Antibody mutations against a UPF0033 domain

A leucine on a helix, flanked by a proline and an aspartate, marks the site studied here on a UPF0033 domain-containing protein from Ktedonobacterales. The binder is an antibody Fv. All structures and outcomes below are model predictions, plausible but untested by experiment.

Target sequence: MEGSNTTIRPDKILDLGTEGCSRLLENIADALVDLAPGQVLLVIANDPAAPLDIKVWSRTTGNTLLQANLIENQYLIQKKRS

Starting Fv: VH: QVQLQESGPGLVKPSETLSLTCTVSGFSIKGYPLHWVRQAPGKGLEWLGVIITLGITNYNTPFTSRLTISVDTSKNQFSLKLSSVTAADTAVYYCARSIEYYIDHWGQGTLVTVSS VL: EIVLTQSPDFQSVTPKEKVTITCRASQSIGTNLHWYQQKPDQSPKLLIKHASTLQSGIPSRFSGSGSGTDFTLTINSLEAEDAATYYCQQLYTPDGTFGQGTKLEIK

Predicted structure:
């Protein structure tokens, strides 16, 4: 019965797969442009650098990393409120 | 084949700026979080900070006013500058790379002594 | 900041014996705790990642366990070459931290 342990539903999905670790944060920033403040982006990224990149980026930019699932390579990011 | 190598002056005068460069091979620095860690003689490891893609940095709190980490992607290098040094900044300085919240490769370390 | 507290600070041990080193985190970090070995005048070397996963090339006498706040590094049948200082480490928070270290010496 342990298929999902979150009730957060994203407003947008960005599936990066295994492509381009050097462009990870650029792609995330671009995906956030058309979201309203407080809306949620789901990022799927298989890049092994992604966990720390996203965590540091979120702290520095004010966007909130709501969840990081390193098994499923999924990250829920809430766009900062301004 | 992943390698990191620190370089820079081994002696720095008090109040001046300590400056080190890490040259990497076997990977592109654009794709990985890159760290500086130091170890004072006879002491434990002290994390200084990290630089990630887009040049975003996060520094250990005591160092936020004195530390600058930067990258030069054309040379596959990243650097450390620590201003206003004192004898307490004497240490072996390591550069490092991380994946998945752990450091997977370390440089060889370079001793920097702060002395008149 | 997450504080990592290791125990003991120092241990003198006999070859072939089992050695246990602990690391306690000031708040839960799941399994995001990693172990490094540092021999004199050398850089640290990764031993265990994610609390229990042995790094490639590390002898099977090393193992790790734990989750949440309490973690253990175990060396089964200690060898003379294992004399070193051992550190736990986390980067689960963006302000990475190391434990204070545990020095092992061979009797």
């Amino acid at each position: 019965m342990e298929g999902s342990n979150t009730t957060i539903r994203p407003d947008k999905i960005l599936d990066l797969g295994t492509e381009g670790c050097s462009r990870l944060l650029e792609n995330i920033a671009d995906a956030l442009v058309d979201l309203a403040p407080g809306q949620v982006l789901l990022v799927i990224a298989n890049d092994p650098a992604a966990p720390l990149d996203i965590k540091v980026w979120s702290r520095t930019t004010g966007n909130t990393l709501l969840q990081a699932n390193l098994i499923e390579n999924q990250y829920l990011i809430q766009k900062k409120r301004s | 084949q992943v390698q990191l190598q620190e370089s820079g002056p081994g002696l720095v005068k008090p109040s001046e700026t300590l400056s080190l460069t890490c040259t990497v091979s076997g990977f592109s620095i654009k794709g990985y979080p890159l760290h500086w860690v130091r170890q004072a003689p006879g002491k434990g490891l002290e994390w200084l900070g990290v630089i990630i893609t887009l040049g975003i940095t996060n520094y250990n709190t005591p160092f936020t006013s004195r530390l600058t980490i930067s990258v030069d992607t054309s040379k596959n290098q990243f650097s450390l500058k620590l201003s206003s040094v004192t004898a307490a900044d004497t240490a072996v300085y390591y550069c490092a790379r991380s994946i998945e919240y752990y450091i997977d490769h370390w440089g060889q370390g370079t001793l920097v002594t702060v002395s008149s | 900041e997450i504080v990592l507290t290791q125990s003991p600070d120092f241990q003198s041990v006999t070859p072939k014996e089992k050695v246990t080193i602990t690391c306690r985190a000031s708040q839960s970090i799941g399994t995001n705790l990693h172990w490094y070995q540092q021999k004199p005048d050398q850089s640290p070397k990764l031993l265990i990642k994610h609390a229990s996963t042995l790094q490639s090339g590390i002898p099977s006498r090393f193992s790790g366990s734990g989750s949440g706040t309490d973690f253990t590094l175990t060396i089964n049948s200690l060898e003379a070459e294992d004399a070193a200082t051992y550190y736990c480490q986390q980067l689960y928070t963006p302000d990475g931290t190391f434990g204070q270290g545990t020095k092992l010496e061979i009797k």

Numbering is sequential along each chain. Antibody residues are marked VH or VL, and unmarked residues belong to the target. Each mutant is built on and compared with the parent, the best design so far.

Problem: VH Glu100 rests against Pro48, and their backbones share a hydrogen bond. What does VH p.Glu100Pro do?

Solution: It is predicted to destabilize the complex greatly, and no reliable pose emerges. Proline lacks an amide hydrogen and restricts the backbone, so it probably disrupts that bond.

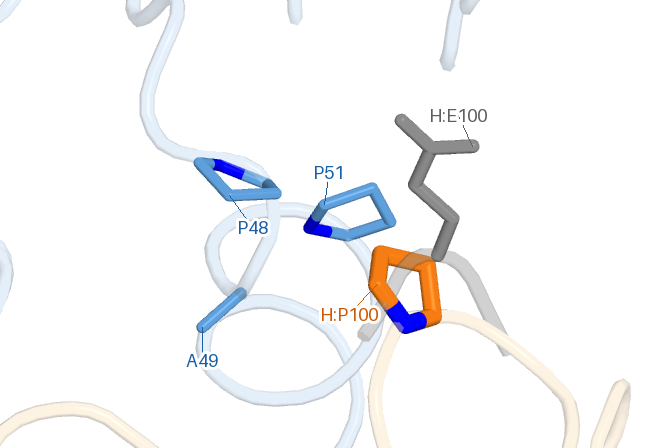
VH p.Glu100Pro is shown with the old side chain gray, the new one orange, and target Pro48, Ala49 and Pro51 blue. These views use one predicted model apiece and draw its polar contacts as dashes; the text goes by what most predictions agree on, which may be fewer bonds.

Problem: VH Tyr101 contacts Pro51, Leu52, Lys55 and Leu70, and hydrogen-bonds to the Pro51 backbone. How does VH p.Tyr101Thr fare?

Solution: Destabilization is predicted. The new contacts are uncertain, but threonine is probably too short to cover this largely nonpolar patch.

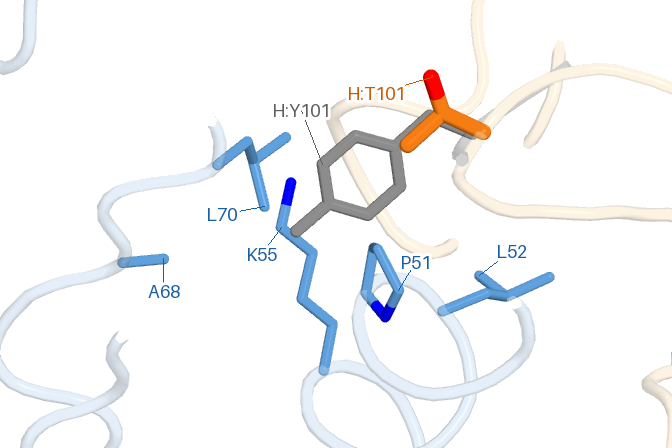
VH p.Tyr101Thr appears with Pro51, Leu52, Lys55 and Leu70.

Problem: In CDR-H2, VH Ile52 lies against Asp53, Val56 and Trp57. What follows from VH p.Ile52His?

Solution: The mutation is predicted to destabilize the complex, leaving the antibody's placement unclear. A flat, polar ring may fit beside Val56 less well than a branched hydrocarbon.

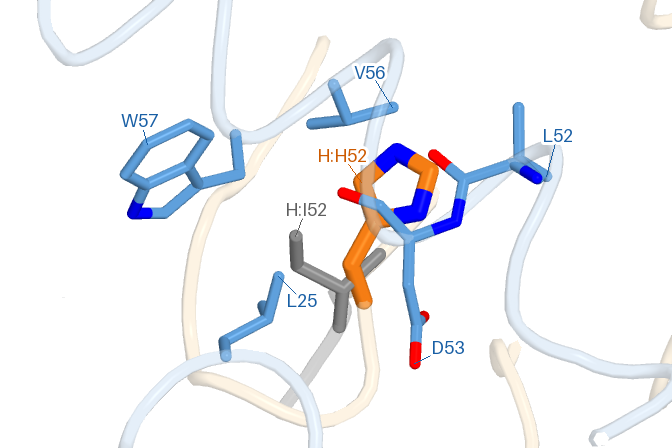
VH p.Ile52His is overlaid on the parent's pose near Asp53, Val56 and Trp57.

Problem: VH Val50 only grazes Leu52 and Val56. What is the effect of lengthening it with VH p.Val50Met?

Solution: The model predicts a destabilized complex, without a dependable pose. Light contact need not mean spare room, and methionine may crowd its neighbors.

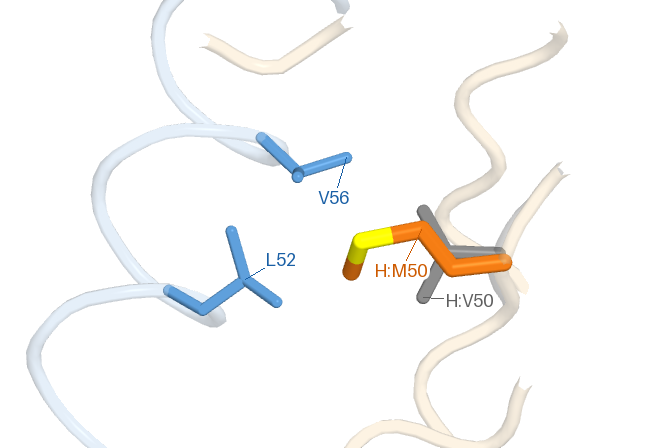
VH p.Val50Met is overlaid on the parent's pose near Leu52 and Val56.

Problem: VH Tyr101 hydrogen-bonds to Pro51, and the backbone of VL Tyr92 to Lys55. What happens with VH p.Tyr101Phe + VL p.Tyr92Lys?

Solution: Together they are predicted to destabilize the complex, and the contacts cannot be assigned. The missing VH hydroxyl, the added positive charge near Lys55, or both could be responsible.

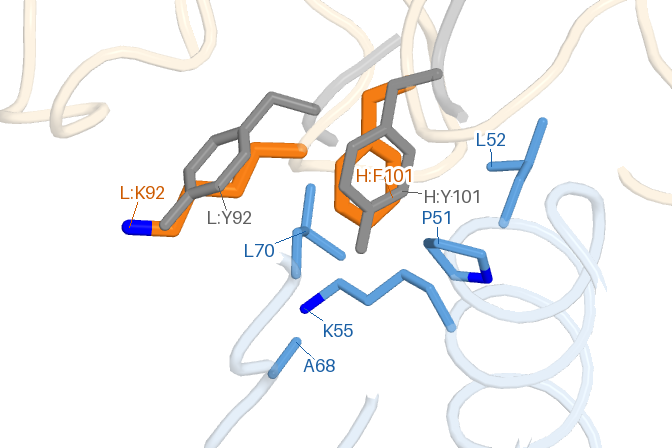
VH p.Tyr101Phe + VL p.Tyr92Lys appears with Pro51, Leu52 and Lys55.

Problem: In CDR-H1, VH Gly31 skims Cys21, Ser22 and Ala49, while VH Pro33 sits against Ala49 and Leu52. How does VH p.Gly31Arg + VH p.Pro33Leu compare?

Solution: Severe destabilization is predicted, with no trustworthy pose. Replacing the rigid proline may reshape the loop, though this mutant alone cannot separate the two mutations.

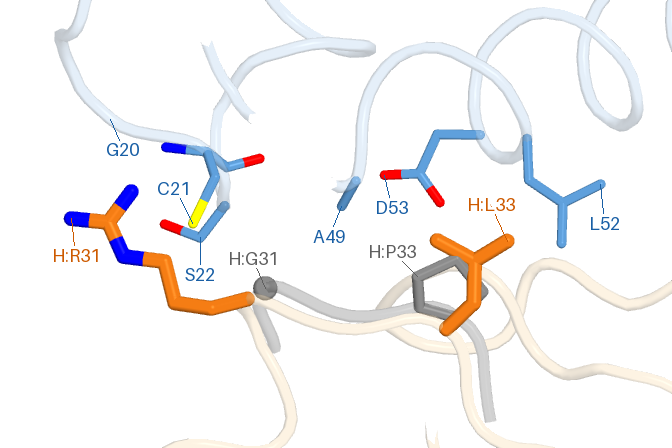
VH p.Gly31Arg + VH p.Pro33Leu is overlaid on the parent's pose near Ser22, Ala49 and Leu52.

Problem: VH p.Pro33Phe changes only the proline that meets Ala49 and Leu52. What is the result?

Solution: It is predicted to destabilize the complex. The geometry is uncertain, but the result suggests that proline's compact ring matters more here than added hydrophobic surface.

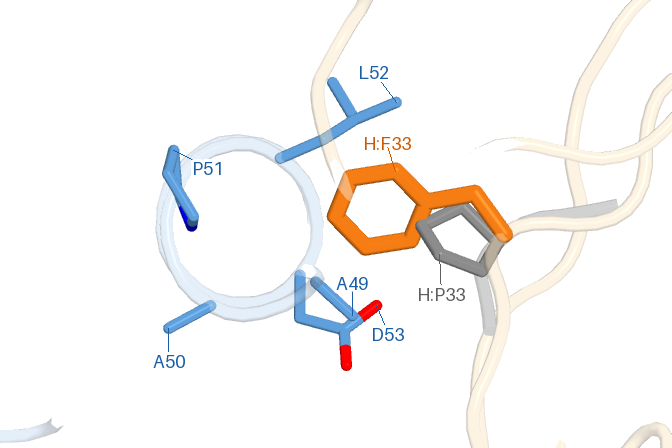
VH p.Pro33Phe is overlaid on the parent's pose near Ala49 and Leu52.

Problem: VH Leu54 touches Leu25 and Glu26, and VH Tyr101 covers the patch around Pro51. What does VH p.Leu54Arg + VH p.Tyr101Ile do?

Solution: Predicted stability is about unchanged, and the parent stays. VH Arg54 forms a salt bridge with Glu26 but leaves Leu25. VH Ile101 keeps the tyrosine's packing partners without its hydrogen bond. Each mutation may be neutral, or their effects may cancel.

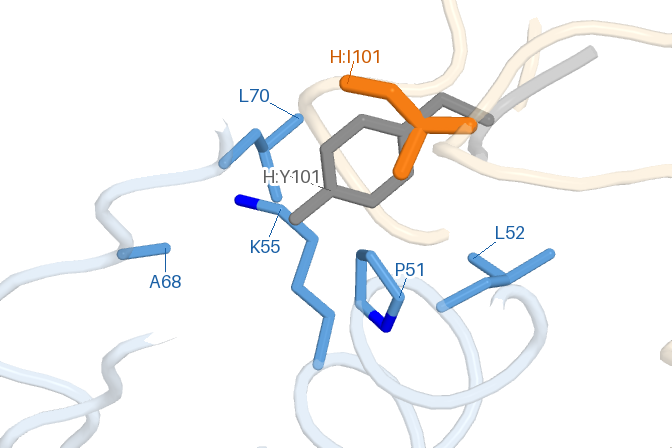
VH p.Tyr101Ile appears with Pro51, Leu52, Lys55 and Leu70.

Problem: VH p.Pro33Ser + VH p.Tyr101Ile replaces both the proline on Ala49 and Leu52 and the tyrosine on the Pro51 patch. How does it fare?

Solution: The pair is predicted to destabilize the complex greatly, and no clear binding mode remains. Because the isoleucine is tolerated in the previous mutant, losing the proline is the likelier cause, although VH Arg54 may compensate there.

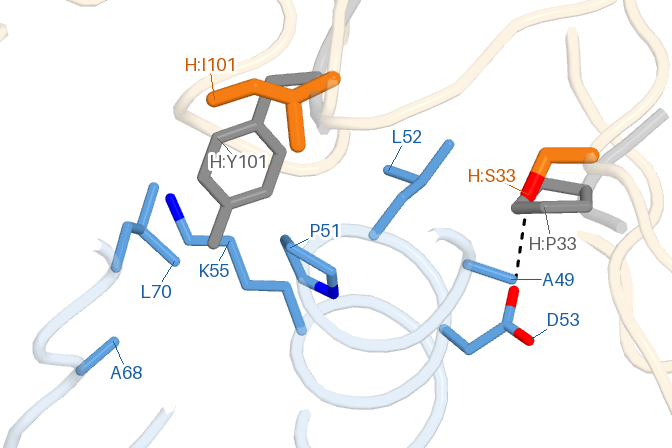
VH p.Pro33Ser + VH p.Tyr101Ile appears with Ala49, Pro51 and Leu52.

Problem: VH Ile56 leans on Trp57 and Thr60. What comes of VH p.Ile56Phe?

Solution: The prediction is destabilization, with an unresolved pose, so the starting design remains the parent. The larger ring may fit poorly against this helix.

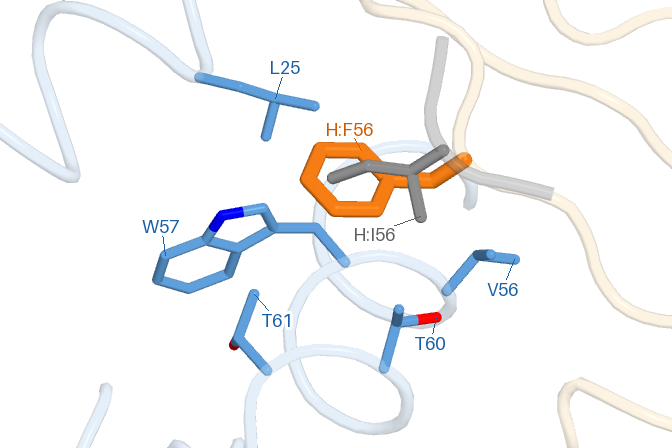
VH p.Ile56Phe appears with Val56, Trp57 and Thr60.

Problem: VH Gly31 and VH Tyr32 both brush Ala49, and the glycine also skims Cys21 and Ser22. What does VH p.Gly31Arg + VH p.Tyr32Leu do?

Solution: This mutant is predicted to stabilize the complex greatly and becomes the parent. VH Arg31 packs against Ser22, and VH Leu32 against Ala49. Elsewhere, VH Asn58 gains contact with Val56 and a hydrogen bond to Arg59, while VH Ile52 loses Trp57. Closer CDR-H1 packing probably helps, though neither mutation can be credited alone. The arginine's presence here further implicates proline loss in its earlier pairing.

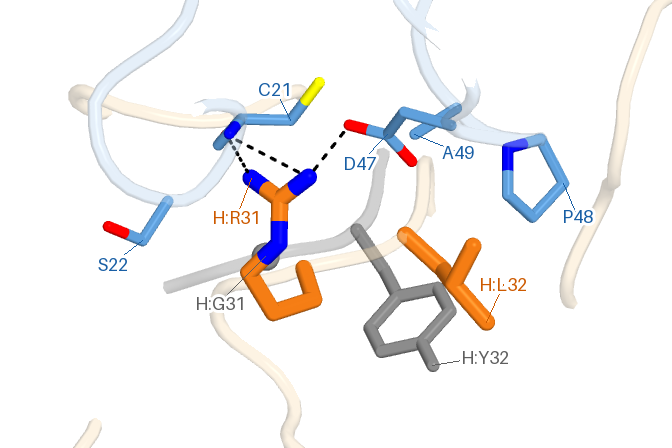
VH p.Gly31Arg + VH p.Tyr32Leu appears with Cys21, Ser22 and Ala49.

Problem: VH Ser98 scarcely reaches Leu52, and VL Pro94 rests on Arg59. What follows from VH p.Ser98Phe + VL p.Pro94Arg?

Solution: A strongly destabilized complex is predicted, with no credible pose. The new arginine may repel Arg59, or the phenylalanine may crowd the interface.

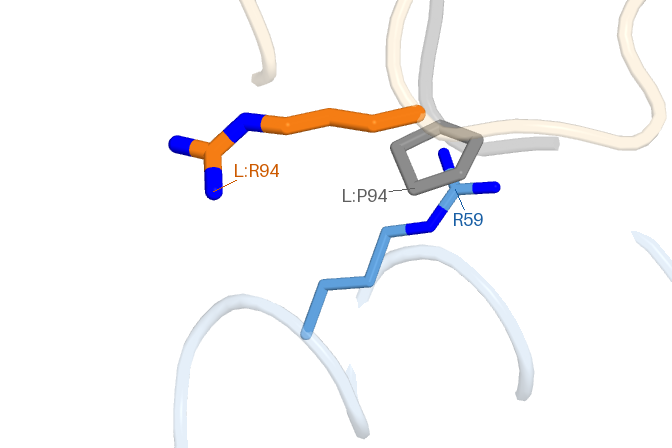
VL p.Pro94Arg appears with Arg59.

Problem: VH Arg31 now lies against Ser22. How does VH p.Arg31Tyr compare?

Solution: It is predicted to destabilize the complex greatly, so arginine stays. Tyrosine touches both Cys21 and Ser22, and these contacts do not explain the loss.

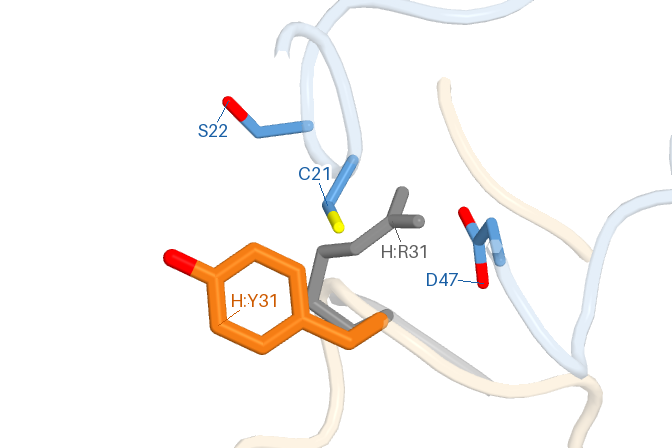
VH p.Arg31Tyr appears with Cys21, Ser22 and Asp47.

Problem: In CDR-L3, VL Tyr92 hydrogen-bonds to Lys55 through its backbone. What is the effect of VL p.Tyr92Asp?

Solution: Stabilization is predicted, and the mutation is carried forward. VL Asp92 makes only glancing contact with Lys55 and Arg59, while VH Glu100 gains packing against Pro51. Attraction to the two basic residues is a plausible reason, consistent with the poorer result for the pair containing VL Lys92.

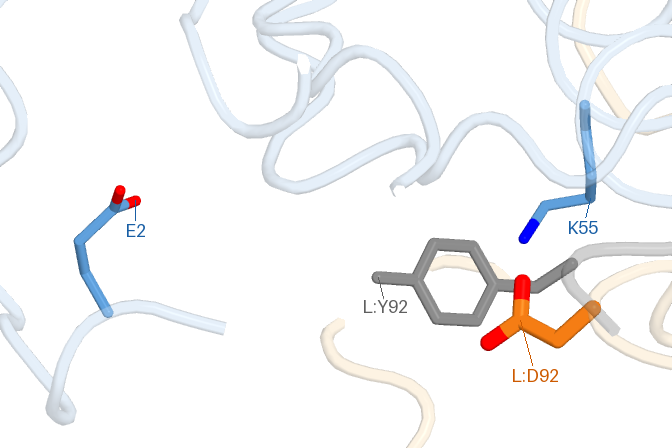
VL p.Tyr92Asp appears with Glu2 and Lys55.

Problem: VL Leu91 lightly touches Leu52 and Lys55. What happens with VL p.Leu91Phe?

Solution: The mutation is predicted to stabilize the complex and joins the parent. VL Phe91 settles against Leu52, VL Pro94 gains Lys55 and Val56, and VL Asp95 regains the salt bridge to Arg59 seen in the starting design. Meanwhile, VH Asn58 loses Val56 and VH Tyr101 loses Leu52. The ring probably fills space and seats CDR-L3 more closely.

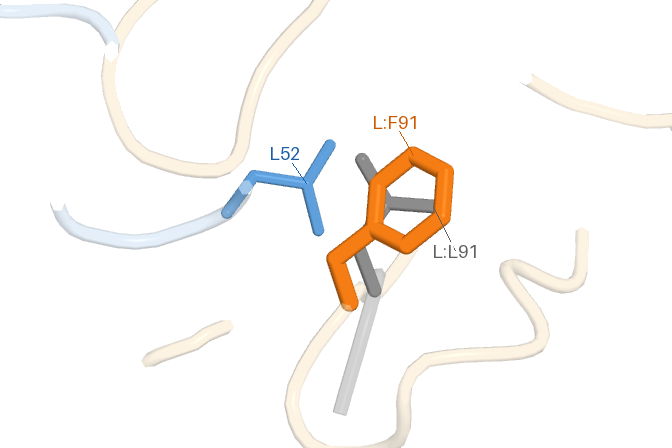
VL p.Leu91Phe appears with Leu52.

Problem: VL Asp95 forms a salt bridge with Arg59. What does VL p.Asp95Asn do?

Solution: The model predicts essentially no change in stability, and the parent is kept. VL Asn95 hydrogen-bonds to Arg59, which suggests that a neutral polar partner suffices.

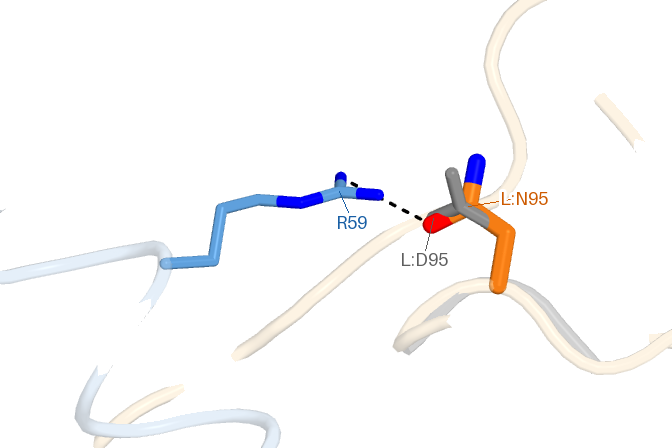
VL p.Asp95Asn appears with Arg59.

The best design overall carries VH p.Gly31Arg + VH p.Tyr32Leu + VL p.Leu91Phe + VL p.Tyr92Asp. Its interface is confidently modelled, and its complex is predicted to be far more stable than the starting one.

Final Fv: VH: QVQLQESGPGLVKPSETLSLTCTVSGFSIKRLPLHWVRQAPGKGLEWLGVIITLGITNYNTPFTSRLTISVDTSKNQFSLKLSSVTAADTAVYYCARSIEYYIDHWGQGTLVTVSS VL: EIVLTQSPDFQSVTPKEKVTITCRASQSIGTNLHWYQQKPDQSPKLLIKHASTLQSGIPSRFSGSGSGTDFTLTINSLEAEDAATYYCQQFDTPDGTFGQGTKLEIK

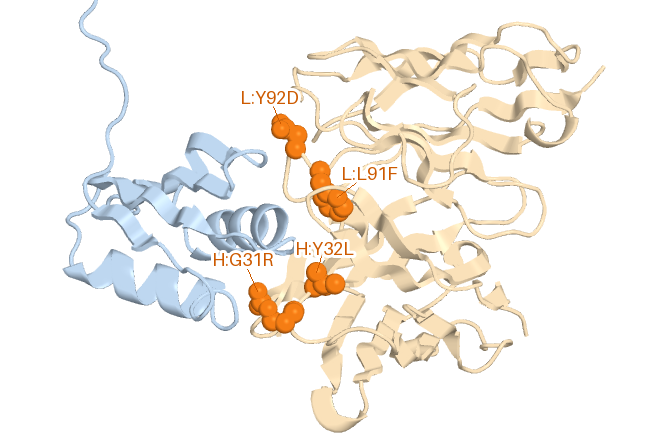
The final complex shows the target in pale blue, the antibody in pale orange, and side chains that differ from the start as orange spheres.

Against this target, the predictions favor closely fitted nonpolar side chains around Ala49, Leu52 and Val56. That means proline at VH 33, valine at VH 50, isoleucine at VH 52 and phenylalanine at VL 91, with isoleucine at VH 56 beside Thr60. Arginine at VH 31 and leucine at VH 32 are favored as a pair over Ser22 and Ala49. In CDR-H3, they favor a VH 100 backbone able to bond with Pro48 and a sizeable, largely hydrophobic VH 101 over Pro51, Lys55 and Leu70. Near Lys55 and Arg59, they favor aspartate at VL 92, whose backbone bonds to Lys55 in the final model, and aspartate or asparagine at VL 95, with VL Pro94 supplying packing.

The predictions disfavor replacing VH Pro33, enlarging VH 50 or VH 56, and placing tyrosine at VH 31, histidine at VH 52, proline at VH 100 or threonine at VH 101. Positive charge in CDR-L3 also looks unfavorable, though that evidence comes only from paired mutations.